# A nanobody against a Frankia DUF1918 protein

A phenylalanine stood out on one strand of our target, a DUF1918 domain-containing protein from Frankia, with a valine, a tyrosine and a few charged side chains nearby. Across this patch lay a nanobody, which we followed as a script introduced mutations, always into the running best. Every structure and every verdict on binding came from computation, not experiment.

The target sequence: MRAHPGDTLVVHRHTTRQPDRLGEIFEVRSVAGDPPFAVRWSGTGHVSFVYPGPDAEIRHRDEEACGGAG

The starting nanobody: QVQLVESGGGLVQAGGSLRLSCAASGNLSDYYLMGWYRQTPGSQRELVATIIMYKYGGAGNTNYVDSVKGRFTISGDNAKNTVYLQMSSLKPEDTAVYYCNLEMPAPYGPYILEYWGQGTQVTVSS

Co-folded model of the target and the binder:
């Protein structure tokens, strides 16, 4: 799983029936884009390094998270 | 094992400045995330600022909570594994215990190790 700064990390919480967790990837050390990723989590703004699991996906910057009106 | 040593807290009048330091020692990874969090009694620990530290590199990405942008600056001395928080234009609401934090990749698995300092009190009087 590869990412670049500006991508969104989406973590699916299927086993707990919780909504997806979203974070901005703002730093990737690997030139190839390999984890771990530096992530700023939406809502709290908490920052952490993340090794994404099989229940995570990368949404590239040009991808809309949700179209539509407020 | 990593140790964090904080310094630079104290009492200052509103509008004043302080500089916090946090020196990391021990078995550090090639790069790691350091930062400052703060806490008042009865509240959750709040992010203040973070910086990516490179063992053999220059300055990494920084991040700030909105309430301190333009007033606080985080910087690093990578040769000393030390981060600084320059706090300017201090307000009484900045009064808190400030904690140094470090995260790094574990050497033997795909997980993250986290370390905290003991905290240093910053008090801003009017």

Numbering ran sequentially along each chain, and all mutations were in the nanobody.

## 1. p.Leu33Val

We began in CDR1 with p.Leu33Val, which was predicted to bind worse. The leucine had rested against the target's Val47, Ser48 and Phe49. With valine, no reliable pose emerged, perhaps because the shorter side chain could not span that stretch of strand.

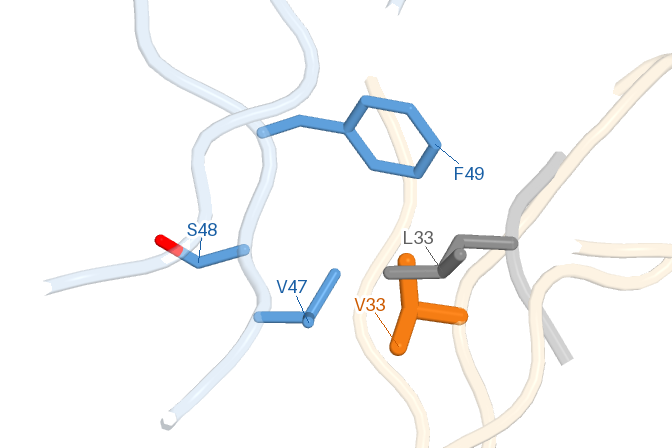
p.Leu33Val beside the target's Val47, Ser48 and Phe49, with the old side chain gray, the new one orange and target residues blue. Dashes in these pictures mark polar contacts in a single prediction; the description keeps to bonds found in a majority of the models.

## 2. p.Ile52Arg

In CDR2, p.Ile52Arg was expected to hurt badly. Isoleucine had leaned on the target's Glu27 and Phe49. Arginine can pair with glutamate, but this complex could not be placed with confidence, suggesting a poor fit for a long, charged side chain.

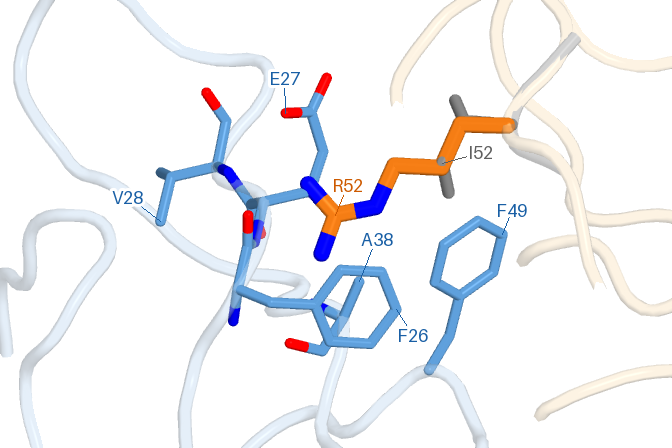
p.Ile52Arg laid onto the earlier design's pose, near the target's Phe26, Glu27 and Phe49.

## 3. p.Ile112His

The CDR3 mutation p.Ile112His was predicted to bind far worse. Isoleucine had touched the target's Phe49 and Tyr51, while histidine left the pose uncertain. Those aromatic rings probably suited a greasy neighbor better than a polar one.

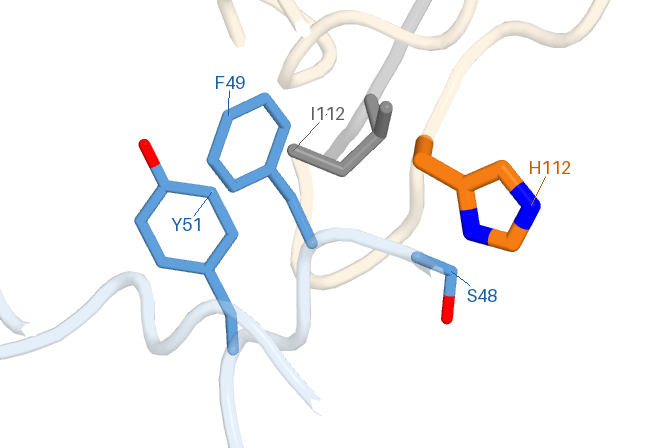
p.Ile112His with the target's Ser48, Phe49 and Tyr51.

## 4. p.Ile52Pro + p.Pro110Gln

Together, p.Ile52Pro + p.Pro110Gln were expected to hurt. Ile52 had met the target's Glu27 and Phe49, and Pro110, in CDR3, its Tyr51. No dependable pose remained, and either gaining a rigid proline or losing one might have been responsible.

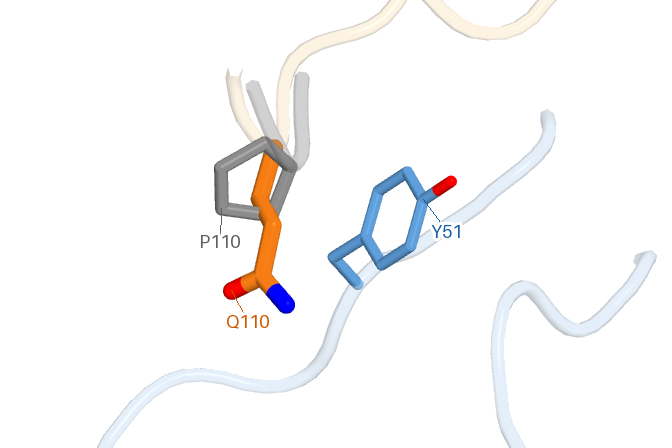
p.Pro110Gln with the target's Tyr51.

## 5. p.Ile52Ala

With p.Ile52Ala, the design was predicted to bind worse. Its placement was again doubtful. A lone methyl group presumably could not replace isoleucine's surface against the target's Glu27 and Phe49.

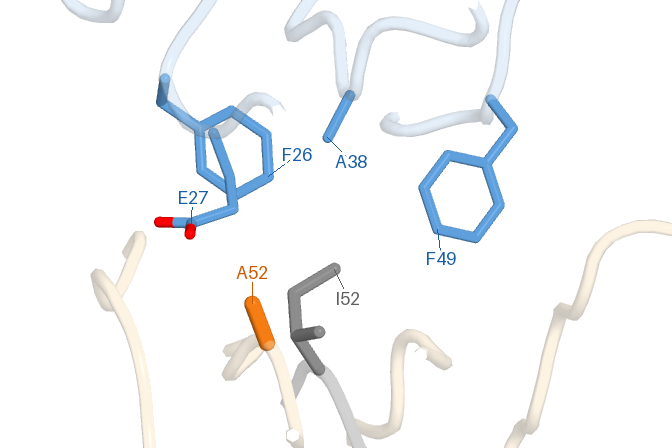
p.Ile52Ala near the target's Phe26, Glu27 and Phe49.

## 6. p.Thr50Tyr

Also in CDR2, p.Thr50Tyr was predicted to bind far better, and it became the running best. Threonine had reached only the target's Val47, whereas tyrosine touched Phe26 as well. The nanobody's Ile52 also gained contact with Phe26, and its framework Arg45 formed a backbone hydrogen bond to the target's His46. The broad ring seemed to fill space that threonine had left open.

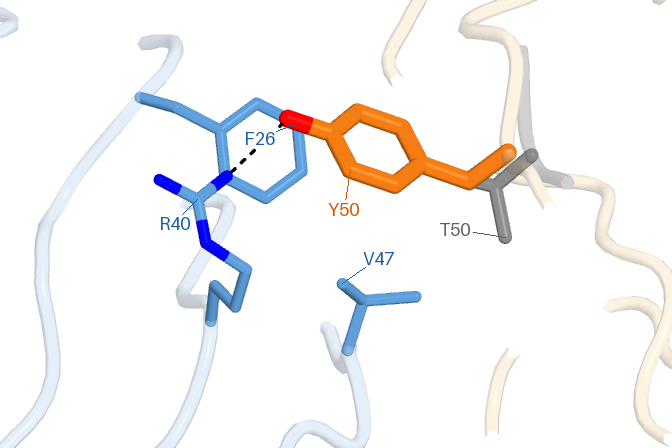
p.Thr50Tyr with the target's Phe26, Arg40 and Val47.

## 7. p.Gly109Ser

Back in CDR3, p.Gly109Ser was expected to hurt. Glycine had only grazed the target's Tyr51, and serine made no consistent contact. So small a change explained little, though the loop may have needed glycine's backbone freedom.

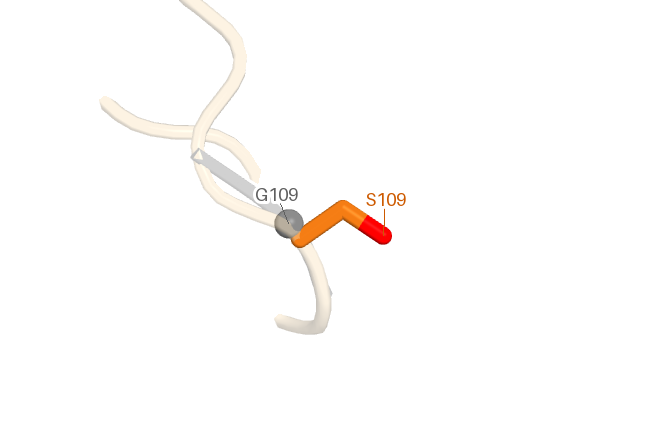
p.Gly109Ser, with no target residue close enough to be drawn.

## 8. p.Tyr31Lys + p.Ile52Val

The design carrying p.Tyr31Lys + p.Ile52Val was predicted to bind far worse. In CDR1, Tyr31 had lain against the target's Arg29 and Phe49. Lysine kept Phe49, lost Arg29, and added a salt bridge to Glu27 and a hydrogen bond to the Val28 backbone.

Valine at 52 retained the target's Glu27 but lost Phe26 and Phe49, although the nanobody's Leu33 picked up Phe26. The new polar bonds apparently did not repay the lost packing, but neither mutation could be blamed alone.

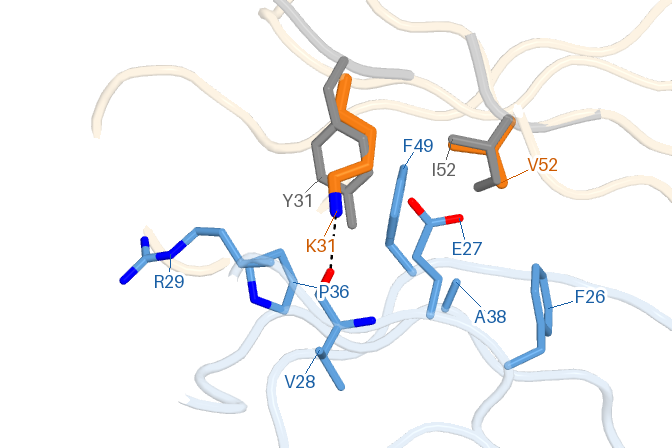
p.Tyr31Lys + p.Ile52Val among the target's Phe26, Glu27, Val28, Arg29 and Phe49.

## 9. p.Tyr32Lys + p.Tyr50Leu

Combining p.Tyr32Lys + p.Tyr50Leu was expected to hurt. Position 32, in CDR1, just brushed the target's Phe49 before and after. Leucine at 50 held the target's Val47 but lost Phe26. In the framework, Asn61 gained the target's Phe26, while Asn63 touched its Val47 and hydrogen-bonded to its Arg40. Losing the ring at 50 was a plausible cause, though the lysine may have contributed.

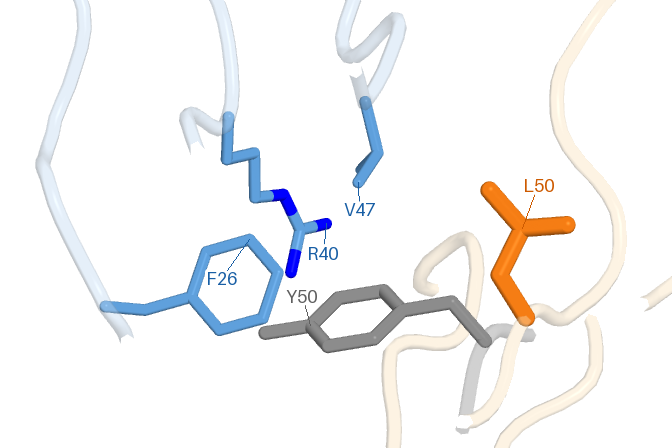
p.Tyr50Leu with the target's Phe26, Arg40 and Val47.

## 10. p.Tyr50Val + p.Tyr54Phe

The CDR2 pair p.Tyr50Val + p.Tyr54Phe was predicted to bind worse. Valine still touched the target's Phe26 and Val47. Phenylalanine, lacking a hydroxyl, gave up Tyr54's hydrogen bond to the target's Glu27, along with its contact with Arg29.

Nearby, the nanobody's Ile52 lost the target's Phe26, Asn63 gained it, and Asn61 added packing and a backbone hydrogen bond with Glu27. The smaller side chain at 50, the missing hydroxyl, or both could have accounted for the decline.

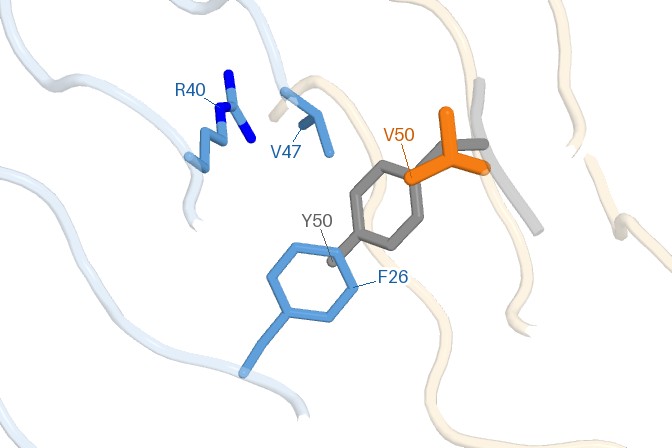
p.Tyr50Val beside the target's Phe26, Arg40 and Val47.

## 11. p.Glu103Lys

A charge reversal in CDR3, p.Glu103Lys, was expected to hurt. Glutamate had sat against the target's Ser48 and hydrogen-bonded to the Phe49 backbone. Lysine kept Ser48 but bonded to the Val47 backbone and touched that residue. A carboxylate accepts hydrogen bonds while lysine donates them, so it probably could not serve the same backbone partner.

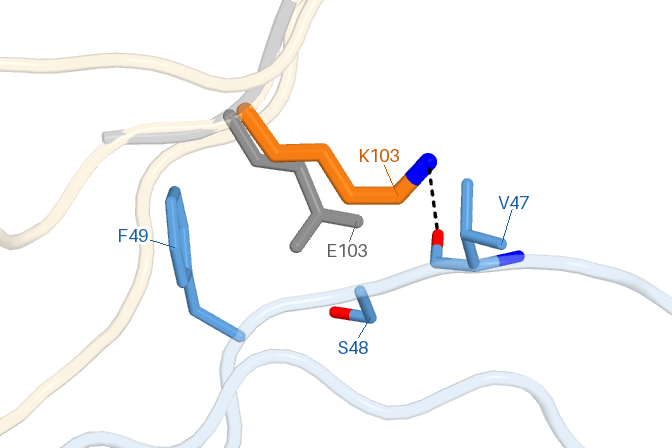
p.Glu103Lys along the target's Val47, Ser48 and Phe49.

## 12. p.Ile52Leu

For p.Ile52Leu, the prediction was worse binding. Both isomers touched the target's Phe26, Glu27 and Phe49, so the contacts offered no explanation. Alongside the other substitutions here, this suggested that isoleucine's particular size and branching mattered.

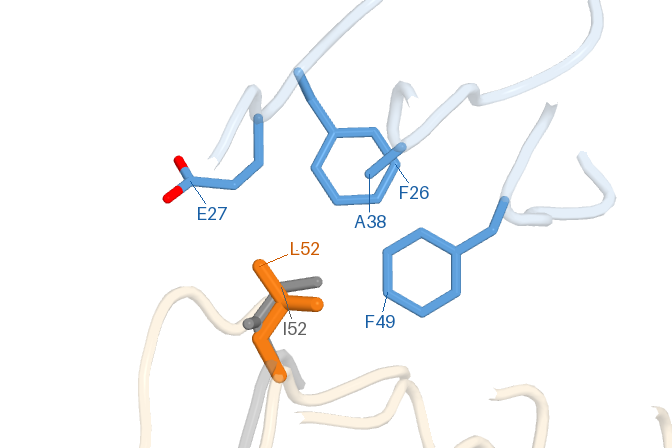
p.Ile52Leu with the target's Phe26, Glu27 and Phe49.

## 13. p.Leu33Trp

Returning to CDR1, p.Leu33Trp was predicted to bind far worse. Leucine's seat on the target's Val47, Ser48 and Phe49 gave way to an unresolved pose. Since the smaller valine had also fared poorly, the space seemed closely matched to leucine.

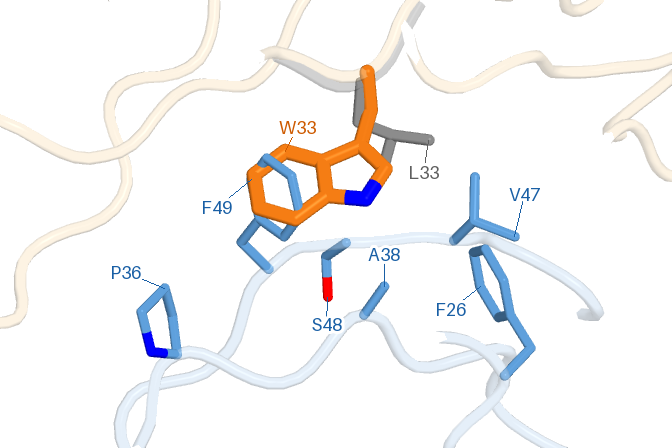
p.Leu33Trp laid onto the earlier design's pose, near the target's Val47, Ser48 and Phe49.

## 14. p.Tyr32Ile

Next door, p.Tyr32Ile was expected to help, and it joined Tyr50 in the running best. Both side chains merely skimmed the target's Phe49, leaving the gain unexplained by contacts. An effect on the shape of CDR1 was one possibility.

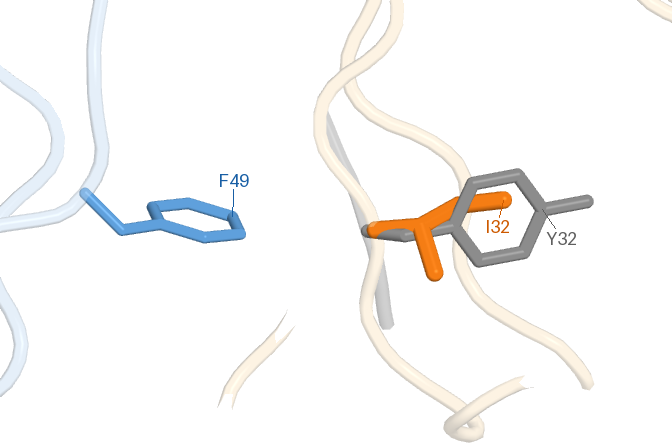
p.Tyr32Ile near the target's Phe49.

## 15. p.Tyr31Phe + p.Leu33Phe

The double mutation p.Tyr31Phe + p.Leu33Phe was expected to hurt greatly. In the running best, Tyr31 hydrogen-bonded to the target's Glu27 while touching Arg29 and Phe49, and Leu33 covered Val47 through Phe49. The new design had no trustworthy pose. A missing hydroxyl at 31 and crowding at 33 were both plausible reasons.

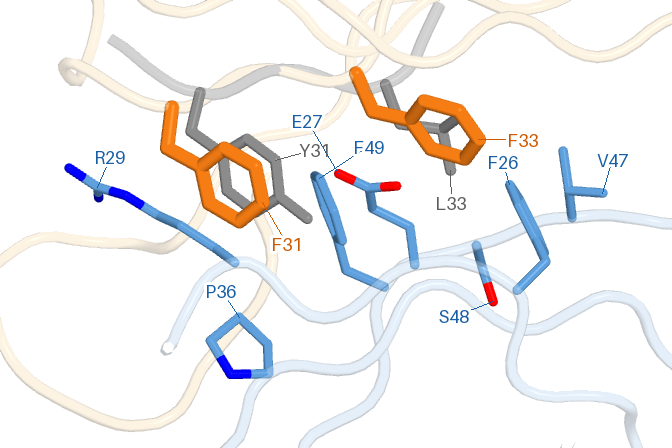
p.Tyr31Phe + p.Leu33Phe with the target's Glu27, Arg29, Val47, Ser48 and Phe49.

## 16. p.Pro110Leu

In CDR3, p.Pro110Leu was predicted to bind about as well, so the running best stayed. Leucine lay against the target's Tyr51 as proline had, while the nanobody's Tyr50 lost a hydrogen bond to the target's Arg40. Proline's rigidity appeared dispensable here.

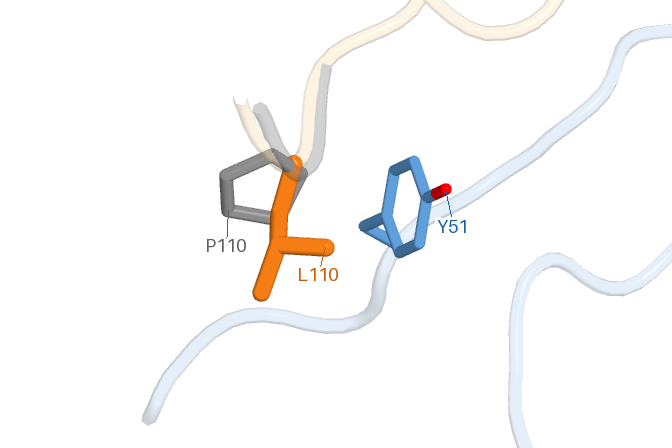
p.Pro110Leu beside the target's Tyr51.

## 17. p.Tyr111Leu

Its neighbor p.Tyr111Leu was expected to make little difference and was not kept. Either side chain had only glancing contact with the target's Tyr51, so the ring probably contributed little.

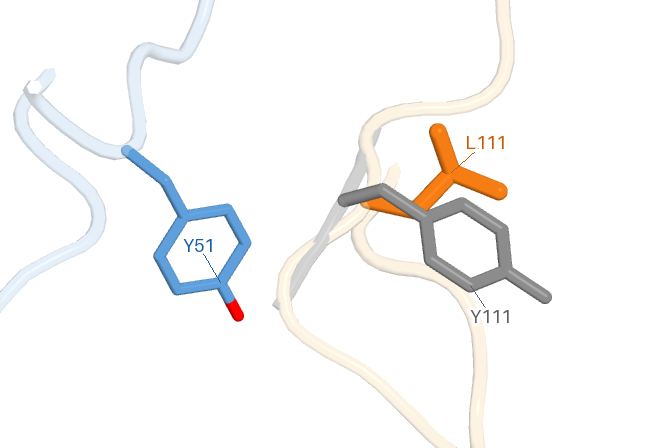
p.Tyr111Leu near the target's Tyr51.

## 18. p.Tyr31Met

With p.Tyr31Met, the nanobody was predicted to bind worse. Methionine preserved contact with the target's Arg29 and Phe49 but lost the hydrogen bond to Glu27, even as Pro105 in CDR3 gained the target's Pro36. This position seemed to favor a ring and a hydroxyl together, which none of its replacements offered.

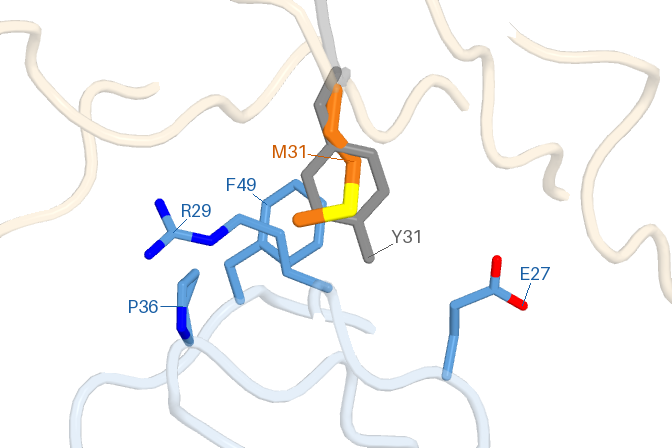
p.Tyr31Met with the target's Glu27, Arg29, Pro36 and Phe49.

## 19. p.Met34Val + p.Pro110His

The combination p.Met34Val + p.Pro110His was predicted to bind better and became the running best. Position 34, in CDR1, had no lasting target contact in either form. Histidine at 110 met the target's Tyr51, as proline had. Ring-to-ring contact might have helped, as might a change within the nanobody at 34, but the two could not be separated.

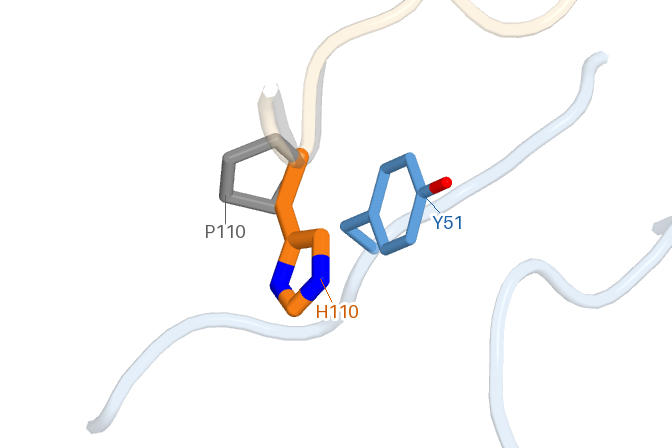
p.Pro110His with the target's Tyr51.

## What this target wanted

The best design overall carried p.Tyr32Ile + p.Met34Val + p.Thr50Tyr + p.Pro110His. It was predicted to bind far better than the start, with a confidently modelled interface.

Its sequence: QVQLVESGGGLVQAGGSLRLSCAASGNLSDYILVGWYRQTPGSQRELVAYIIMYKYGGAGNTNYVDSVKGRFTISGDNAKNTVYLQMSSLKPEDTAVYYCNLEMPAPYGHYILEYWGQGTQVTVSS

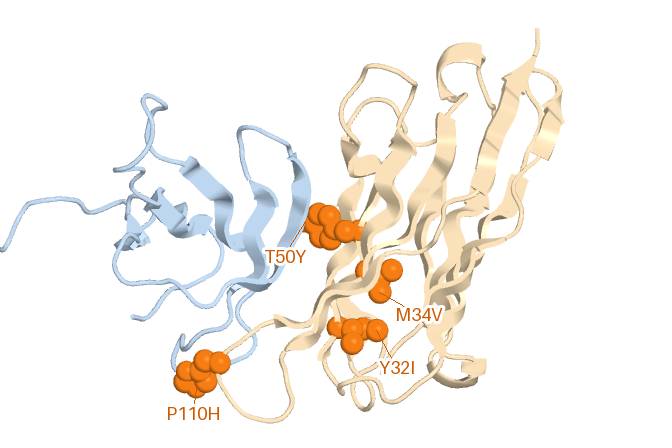
The whole final complex, with the target pale blue, the nanobody pale orange and side chains that differ from the start as orange spheres.

The predictions favored close-fitting hydrophobic side chains around the target's Phe49: the nanobody's Leu33, Ile52 and Ile112, with Pro105 alongside. The largest gain came from tyrosine at 50, covering the target's Phe26 and Val47.

Around that core, they favored hydrogen bonds from the nanobody's Tyr31, and probably Tyr54, to the target's Glu27, and from its Glu103 to the Phe49 backbone. A salt bridge from its Asp30 to the target's Arg29, and framework contacts along the target's Gly45 to Val47, were present but untested.

There was more freedom at nanobody positions 110 and 111. Isoleucine was favored at 32, and Val34 with His110 only as a pair. The predictions argued against resizing Leu33, replacing Ile52 or Tyr31, shrinking Tyr50, reversing the charge at 103, or putting serine at 109 or histidine at 112.